Biochemist: How does a nanobody grip a mostly helical surface where greasy side chains lie among polar and charged ones? Our target is an ATP-cone domain-containing protein.

Target sequence: MVKFMARQGGLIDFDVNQIIQSIMAAQEAVEMSSFDQALQIAMIVQGKYLHQLVVTPHEIDEEVEDLLMELNPKVARAYITRRVTKLVTQDLQNAAGNQ

Starting nanobody: EVQLVESGGGVVQPGGSLRLSCAASGFPISSDEMYWYRQAAGIERELIASINPDGTTYYVDSVKGRFTISRDNSENTMYLQMNSLRAEDTGLYYCAKLDESRRGGRIRSLRSLLVWGQGTLVTVSS

This is the structural model for those sequences.
């Protein structure tokens, strides 16, 4: 069973509910909420990494994006957009802190 | 060879109960995440429940509180107890697991990533 997610600064506990919530946030952004679809994707991603002790956000995002692109491309694009926006926001905060 | 065989489907009145079985061979059922899917006419297969190796269970909202997934590791069999059945529960029920030979490839189709049983038909009608 995958037990940890790698993050900047170390490891945190793996929590499949965070994957579900990330997908549902993308669904909500395009008014296509479906807990059932979010659960299905999250369960498949968890199962794929079953034998891997640590998983990275990159690994999770790639699998989620591929499954969403098959099932609902509009949600997939929203998921990618939200991920990129989060990264840009973090980069801006880091740059401001370095001044 | 990995095989999954469902049984226990049948015709039942609304409000009734059925217990489905999924007999697994070729792997220990406790070693993998296992799934139940259903398919109504004209609709794609939908996940309805799953169970982890550690015994944690997940359900879609439409079956939560009515369906219970379980397994018997000594019989290498997973079960789905279905109570308070409704007309909308009618469909073909499948058990599934991730196909290990598909690990590492690009995901092209969710259906092709899973090993499926043949399905067992549940009909809820008065």
């Amino acid at each position: 069973m995958v037990k940890f997610m790698a993050r900047q600064g170390g490891l945190i506990d793996f929590d499949v509910n965070q994957i579900i919530q990330s997908i549902m946030a993308a669904q909500e952004a395009v008014e296509m909420s479906s807990f059932d679809q979010a659960l299905q994707i999250a369960m498949i991603v968890q199962g794929k990494y079953l034998h891997q002790l640590v998983v990275t956000p990159h690994e999770i995002d790639e699998e989620v994006e591929d499954l969403l692109m098959e099932l609902n491309p509009k949600v997939a694009r929203a998921y990618i957009t939200r991920r990129v926006t989060k990264l840009v926001t973090q980069d801006l905060q880091n740059a401001a802190g370095n001044q | 060879e990995v095989q999954l065989v469902e049984s226990g489907g049948g015709v039942v009145q609304p409000g009734g109960s059925l217990r489905l079985s999924c007999a697994a061979s070729g792997f220990p059922i406790s070693s993998d995440e296992m799934y139940w899917y259903r398919q109504a006419a004209g609709i794609e297969r939908e996940l309805i429940a799953s169970i982890n190796p550690d015994g944690t269970t997940y359900y879609v909202d439409s079956v939560k509180g009515r369906f219970t997934i379980s397994r018997d590791n000594s019989e290498n069999t997973m079960y789905l107890q279905m109570n308070s059945l409704r007309a909308e529960d009618t469909g073909l029920y499948y058990c599934a697991k991730l196909d290990e030979s598909r690990r590492g490839g690009r995901i092209r189709s969710l259906r092709s990533l899973l090993v499926w049983g043949q399905g067992t038909l549940v009909t809820v009608s008065s």

Structural biologist: It must cover the nonpolar groups without stranding polar ones away from water. None of these binders was made or assayed; structures and binding effects alike are predictions. Numbering is sequential along each chain, not an antibody scheme. Each trial makes replacements in the best binder so far, the parent.

Biochemist: First is Glu33Gln in CDR1. The glutamate hydrogen-bonds to target Gln46 and the Gly47 backbone. Is binding better, or not?

Structural biologist: Predicted better, yes, so Gln33 joins the parent. It keeps both partners, so the contacts don't explain the gain. A neutral amide probably costs less to bury than a carboxylate.

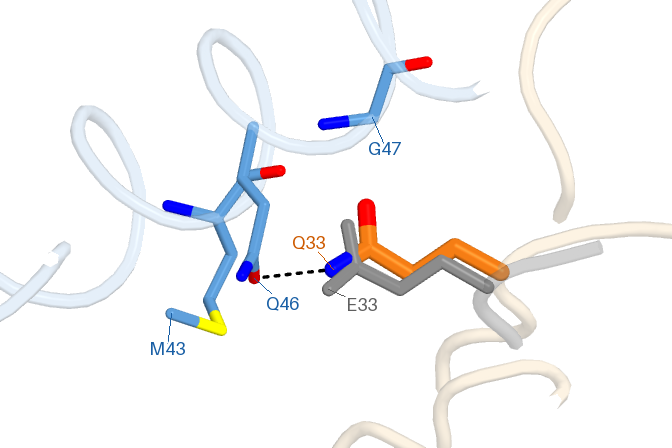
Glu33Gln, with the old side chain gray, the new one orange, and target Met43, Gln46 and Gly47 blue. Throughout, dashed lines are the polar contacts of just the one model drawn; the text counts only contacts that most of the models share.

Biochemist: Glu100 in CDR3 grazes target His51. Does binding rise after Glu100His?

Structural biologist: No, predicted binding falls sharply. No reliable complex emerges, and that faint contact doesn't explain why.

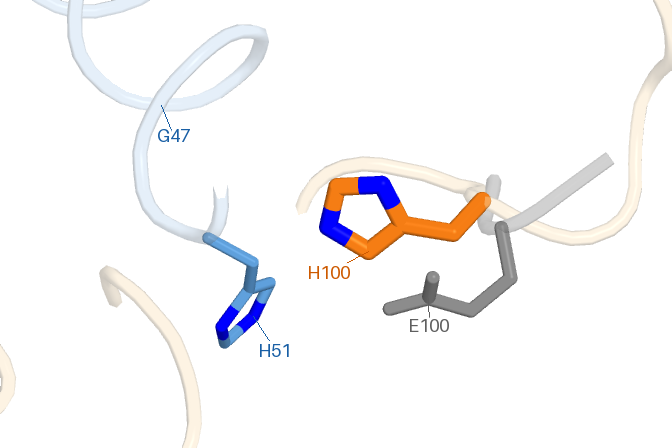
Glu100His beside target Gly47 and His51.

Biochemist: Next are Ser50Gly and Leu110Ile. Ser50 in CDR2 brushes target Met43. Leu110 in CDR3 rests against target Gln40, Ile44, Leu67 and Leu71, its backbone hydrogen-bonded to Glu70. Beneficial, detrimental or neutral?

Structural biologist: Beneficial in the prediction, and both carry forward. Gly50 remains marginal, while Ile110 loses target Leu71 and the Glu70 bond. However, binder Gln33 now presses against target Met43 and Gly47 and hydrogen-bonds to the Met43 backbone. That closer seating may explain the gain, but neither replacement can be credited alone.

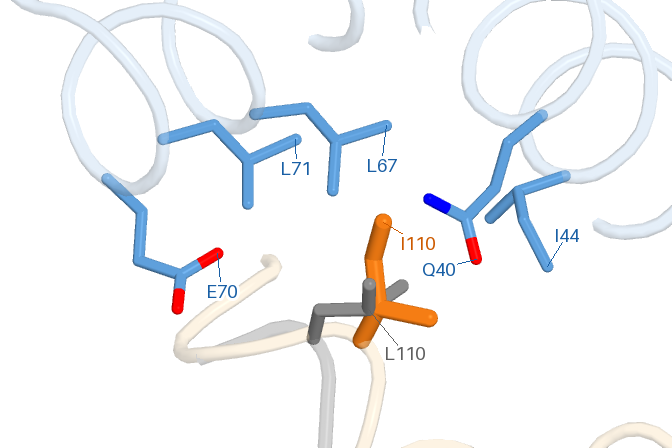
Leu110Ile among target Gln40, Ile44, Leu67, Glu70 and Leu71.

Biochemist: Arg102 in CDR3 just reaches target Lys48. What's the verdict on Arg102Tyr?

Structural biologist: Neutral. Computed binding is about the same, so the parent stays. Tyr102 lies against target Lys48 and hydrogen-bonds to Glu63, but losses elsewhere, including binder Tyr35's contact with target Ile44, may offset that.

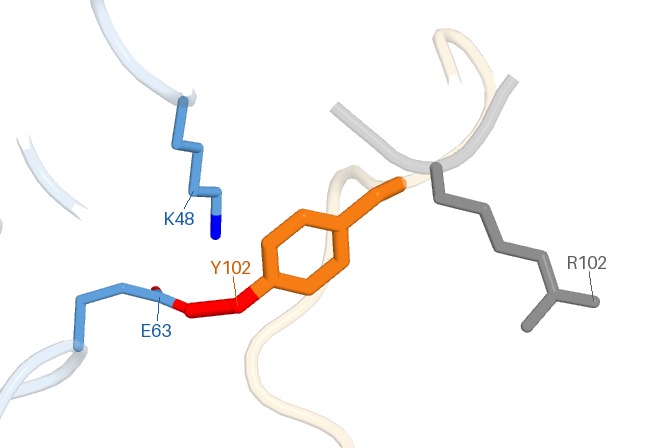
Arg102Tyr with target Lys48 and Glu63.

Biochemist: Take Gly50Ala with Arg103Ser, Arg106Ile and Leu113Phe in CDR3. Arg103 hydrogen-bonds with target Gly47 and Lys48 and leans on Lys48 and His51; the others hardly engage the target. Keep, cut or indifferent?

Structural biologist: Cut; predicted binding worsens. Ala50 meets target Met43, but Ser103 only skims target Lys48, and Ile106 and Phe113 find no lasting partner. Losing Arg103's interactions is a plausible cause, though it isn't isolated.

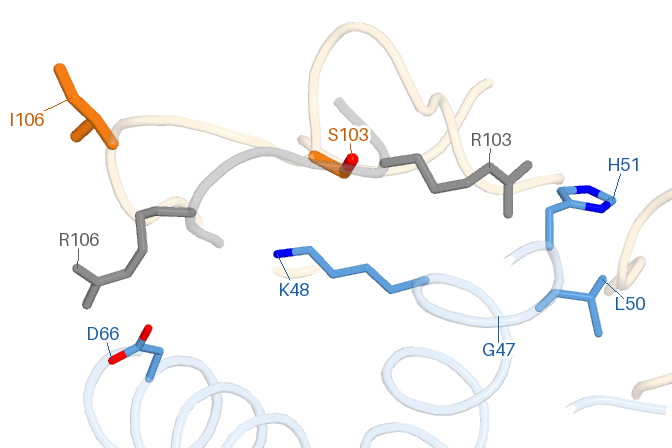
Arg103Ser and Arg106Ile near target Gly47, Lys48, His51 and Asp66.

Biochemist: Tyr59 in CDR2 lightly touches target Phe35 and Leu39. Is binding better after Tyr59Pro?

Structural biologist: Not better; essentially unchanged in the model, and the parent stands. Proline makes the same faint contacts, suggesting this side chain contributes little.

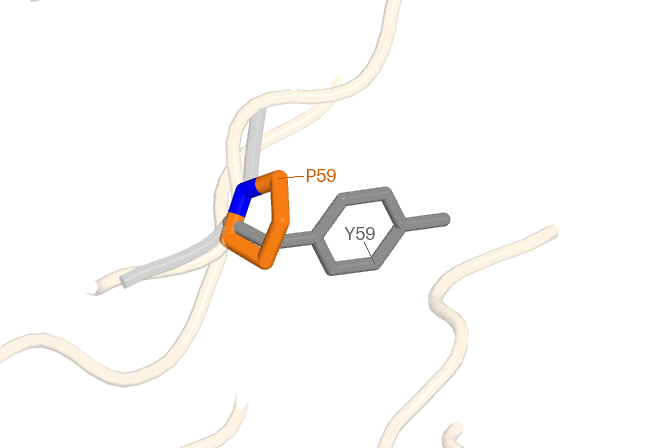
Tyr59Pro, with no target residue close enough to draw.

Biochemist: Leu113 in CDR3 skims target Ile44. Does binding rise after Leu113Met?

Structural biologist: No, it's predicted to stay about flat, so we retain leucine. Methionine makes no steady contact, probably because this position is peripheral.

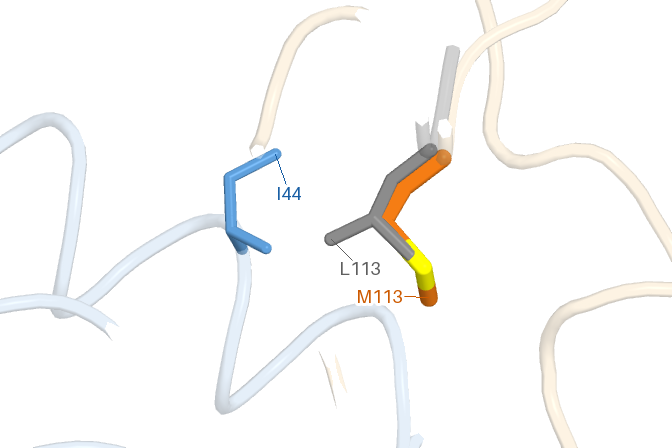
Leu113Met near target Ile44.

Biochemist: Now Ser31Phe, Ile51Ala, Tyr58Arg and Leu114Pro, spanning all three CDRs. Tyr58 in CDR2 covers target Val16, Leu39 and Met43; the rest make glancing contacts. Which label fits?

Structural biologist: Strongly detrimental, by prediction, with no dependable binding arrangement. Arginine may suit that nonpolar patch poorly, though proline could also distort CDR3.

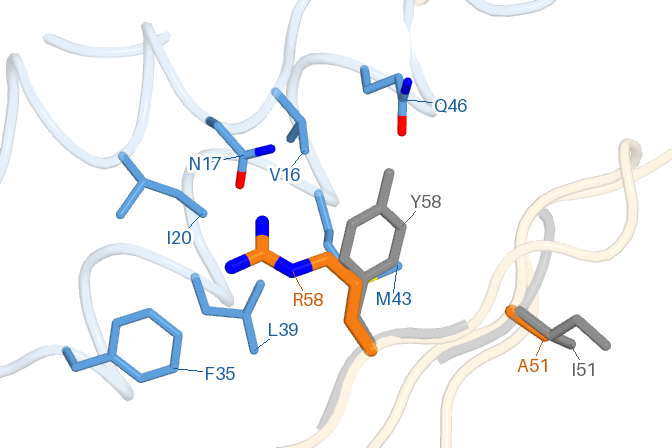
Tyr58Arg and Ile51Ala overlaid on the parent's pose, near target Val16, Leu39 and Met43.

Biochemist: What's the verdict on Gly50Ser, Asn52Leu, Arg103Leu and Leu114Phe? Asn52 in CDR2 hydrogen-bonds to target Gln46, and Arg103 holds target Gly47, Lys48 and His51. Gly50 and CDR3's Leu114 graze target Met43 and Ile44, respectively.

Structural biologist: Favourable: modelled binding improves, and this becomes the parent. Ser50, Leu52, Leu103 and Phe114 pack against target Met43, Gln46, Lys48 and Ile44, respectively. Leu103 retains the hydrogen bond from its own backbone to target Lys48, which needs no arginine. Broader packing may outweigh the lost hydrogen bonds, including those to target Gln46, but the credit belongs to the set.

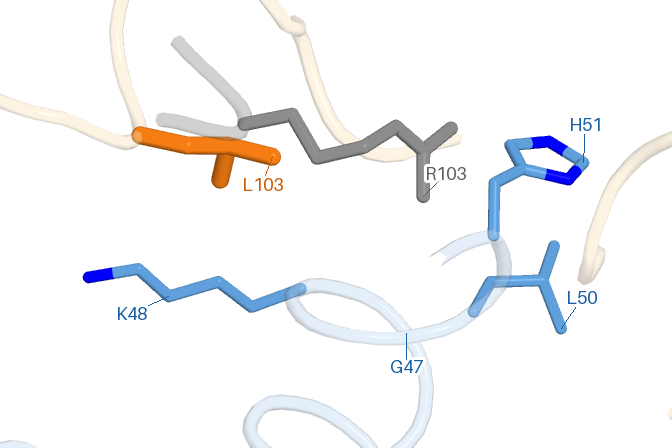
Arg103Leu beside target Gly47, Lys48, Leu50 and His51.

Biochemist: Give me a call on Tyr35Leu, Leu52Thr, Asp54Leu and Leu103Asp. Tyr35 in CDR1 lies against target Met43 and hydrogen-bonds to its backbone. Leu52 and Leu103 have the contacts you just described, and Asp54 in CDR2 brushes target Met1.

Structural biologist: Cut; expected binding worsens greatly, and the new contacts can't be assigned. Removing Tyr35's ring and hydroxyl may matter, as may making two packing residues polar.

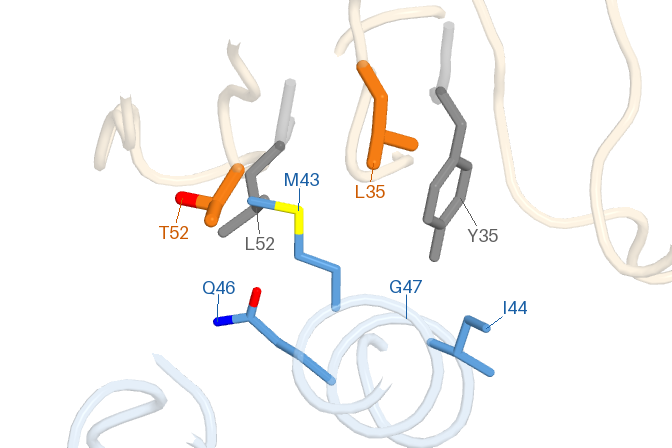
Tyr35Leu and Leu52Thr with target Met43, Ile44, Gln46 and Gly47.

Biochemist: Gln33 hydrogen-bonds to the target backbone at Met43 and Gly47, and Tyr58 covers its nonpolar patch. Is binding better after Gln33Glu with Tyr58His?

Structural biologist: No, it's predicted to be far worse, with no convincing docked structure. Added charge and a smaller, more polar ring could both contribute.

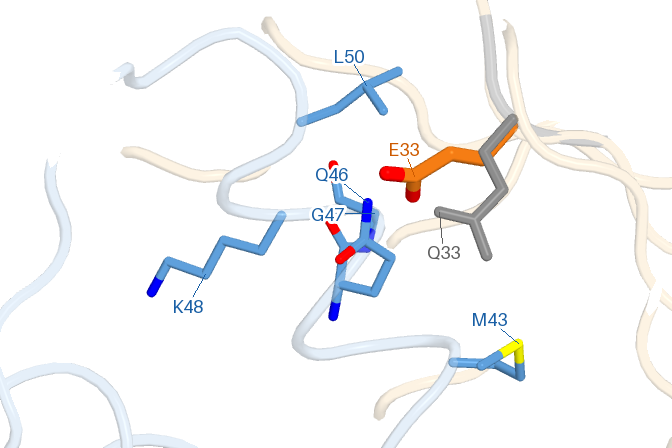
Gln33Glu overlaid on the parent's pose, near target Met43, Gln46 and Gly47.

Biochemist: Leu52 rests on target Gln46, and Leu98 in CDR3 on target Ile44 and Gly47. Does binding rise after Leu52His with Leu98Phe?

Structural biologist: No, computed binding falls steeply, and the binder's placement is uncertain. Rigid rings may fit poorly where the leucines sit close to the helix.

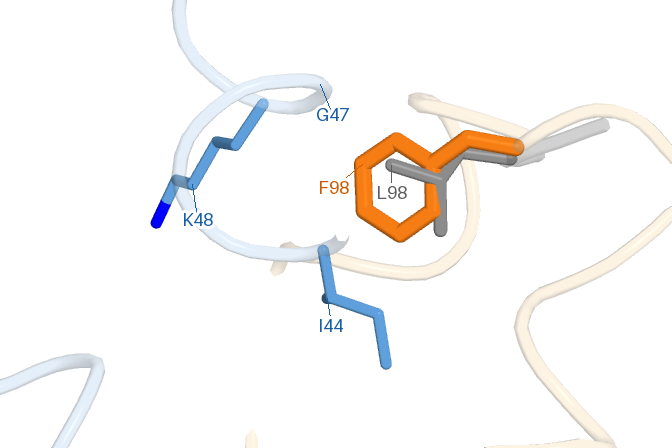
Leu98Phe beside target Ile44, Gly47 and Lys48.

Biochemist: Choose a label for Gln33Ser, Leu52Lys, Tyr59Thr and Ser109Val. Gln33 holds the target backbone and Leu52 meets target Gln46. Tyr59 is peripheral, and Ser109 in CDR3 just reaches target Glu70.

Structural biologist: Detrimental, with a large predicted loss and no trustworthy complex. Serine may be too short to replace Gln33, and lysine puts charge at a packing position.

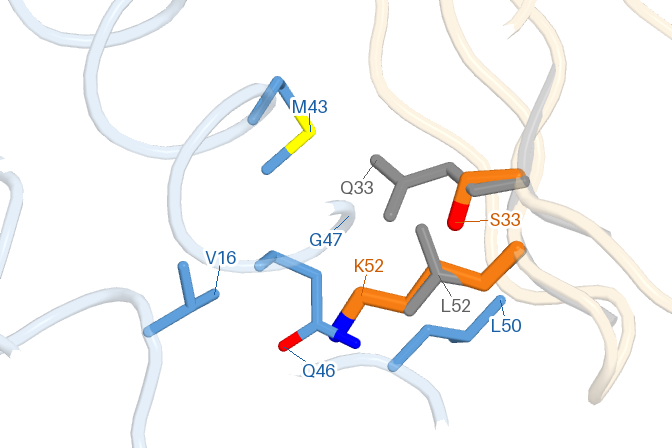
Gln33Ser and Leu52Lys overlaid on the parent's pose, near target Met43, Gln46 and Gly47.

Biochemist: Your verdict on Tyr58Gly with Arg108Asn? Tyr58 spans target Val16, Leu39 and Met43, while Arg108 in CDR3 grazes target Glu70.

Structural biologist: Unfavourable, with much weaker predicted binding and no settled interface. Glycine would leave that patch uncovered, the likelier cause, although Arg108Asn also removes a charge near an acidic target residue.

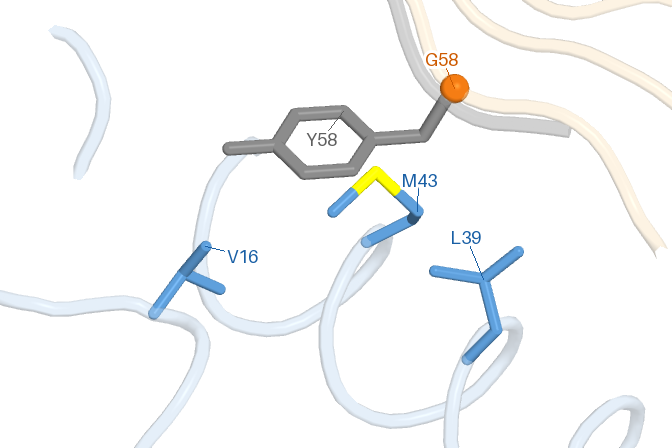
Tyr58Gly overlaid on the parent's pose, with target Val16, Leu39 and Met43.

Biochemist: Tyr35Val comes alone, replacing the ring that contacts and hydrogen-bonds to target Met43. Keep, cut or indifferent?

Structural biologist: Cut; modelled binding is far worse, with no reliable geometry. Valine is hydrophobic too, so tyrosine's reach, its hydroxyl or both probably matter.

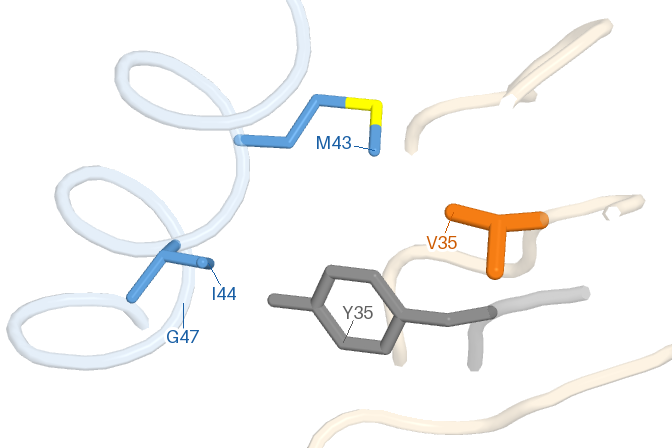
Tyr35Val near target Met43, Ile44 and Gly47.

Biochemist: Is binding better after Gln33Phe with Asp54Leu? Gln33 bonds to the target backbone, whereas Asp54 scarcely meets target Met1.

Structural biologist: No, far worse in the prediction, and the contacts are unresolved. Phenylalanine is bulky and cannot make the amide's hydrogen bonds, a likely cause, though Asp54Leu may contribute.

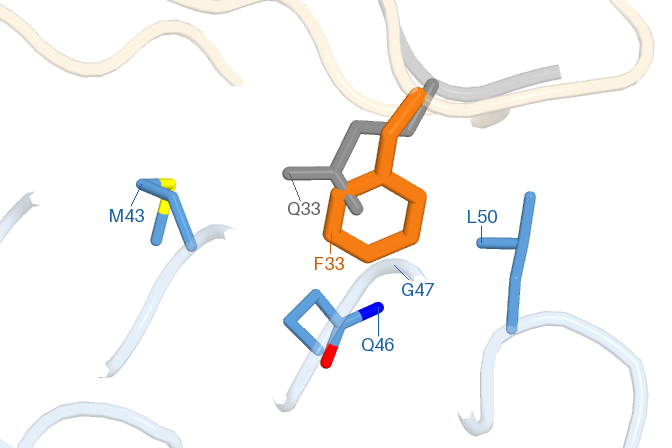
Gln33Phe overlaid on the parent's pose, near target Met43, Gln46, Gly47 and Leu50.

Biochemist: Now Tyr58His with Leu98Phe. Tyr58 contacts target Val16, Leu39 and Met43, and Leu98 target Ile44 and Gly47. Does binding rise?

Structural biologist: No, it's predicted to fall a long way. His58 loses target Val16. Phe98 adds target Lys48, but hydrogen bonds vanish from binder Gln33 to target Met43 and from binder Leu103 to target Lys48. Poorer coverage or crowding could be responsible; neither replacement appears alone.

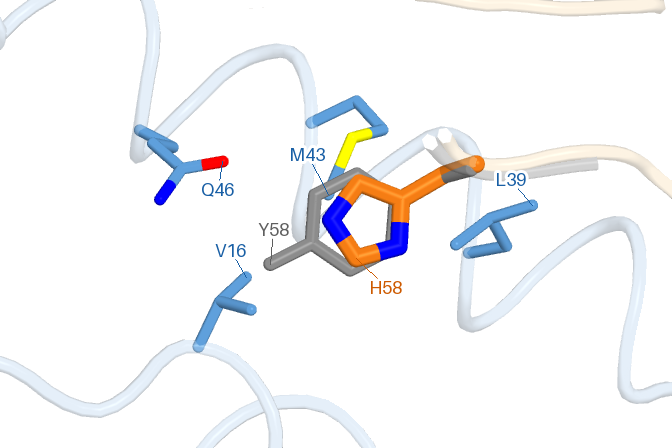
Tyr58His with target Val16, Leu39, Met43 and Gln46.

Biochemist: And Gln33Glu alone, replacing the amide bonded to target Met43 and Gly47: beneficial, detrimental or neutral?

Structural biologist: Detrimental, by a wide computed margin. Glu33 lies against target Gly47 and keeps that backbone bond, but loses the one to Met43. Binder Ile110 also loses target Ile44. A charged carboxylate cannot donate a hydrogen bond to a backbone carbonyl and is costly to bury, which may explain why both direct comparisons favour glutamine.

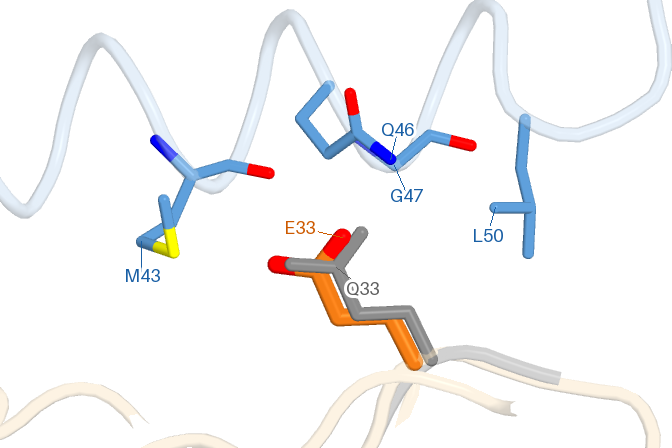
Gln33Glu beside target Met43, Gln46, Gly47 and Leu50.

Biochemist: Which design ranks best overall?

Structural biologist: The parent from the ninth trial, predicted to bind far better than the start. It carries Glu33Gln, Asn52Leu, Arg103Leu, Leu110Ile and Leu114Phe, with position 50 back to serine.

Its sequence: EVQLVESGGGVVQPGGSLRLSCAASGFPISSDQMYWYRQAAGIERELIASILPDGTTYYVDSVKGRFTISRDNSENTMYLQMNSLRAEDTGLYYCAKLDESRLGGRIRSIRSLFVWGQGTLVTVSS

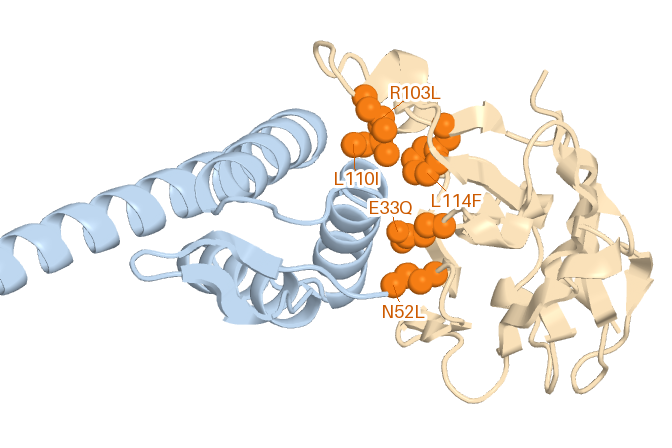
The final complex, with the target pale blue, the binder pale orange, and side chains that differ from the start as orange spheres.

Biochemist: So what does this target want from a binder?

Structural biologist: The predictions favour broad packing along the target helix through Met43, Ile44 and Gly47, plus neutral hydrogen bonds to its backbone. Binder Gln33 and Tyr35 supply those bonds, and single replacements support both choices.

From combined replacements, they also favour a large aromatic at binder position 58 over target Val16, Leu39 and Met43, leucines at binder 52, 98 and 103, and Ile110 and Phe114 around target Ile44. Binder Tyr37, Leu47 and Ile107 extend the modelled interface but are never varied.

Avoid negative charge at binder 33, a short side chain at 35 and histidine at 100, and be wary of replacing Tyr58 or enlarging Leu98. Faint contacts are no guarantee of freedom: binder positions 59 and 113 tolerate their single replacements in the predictions, while Glu100 does not.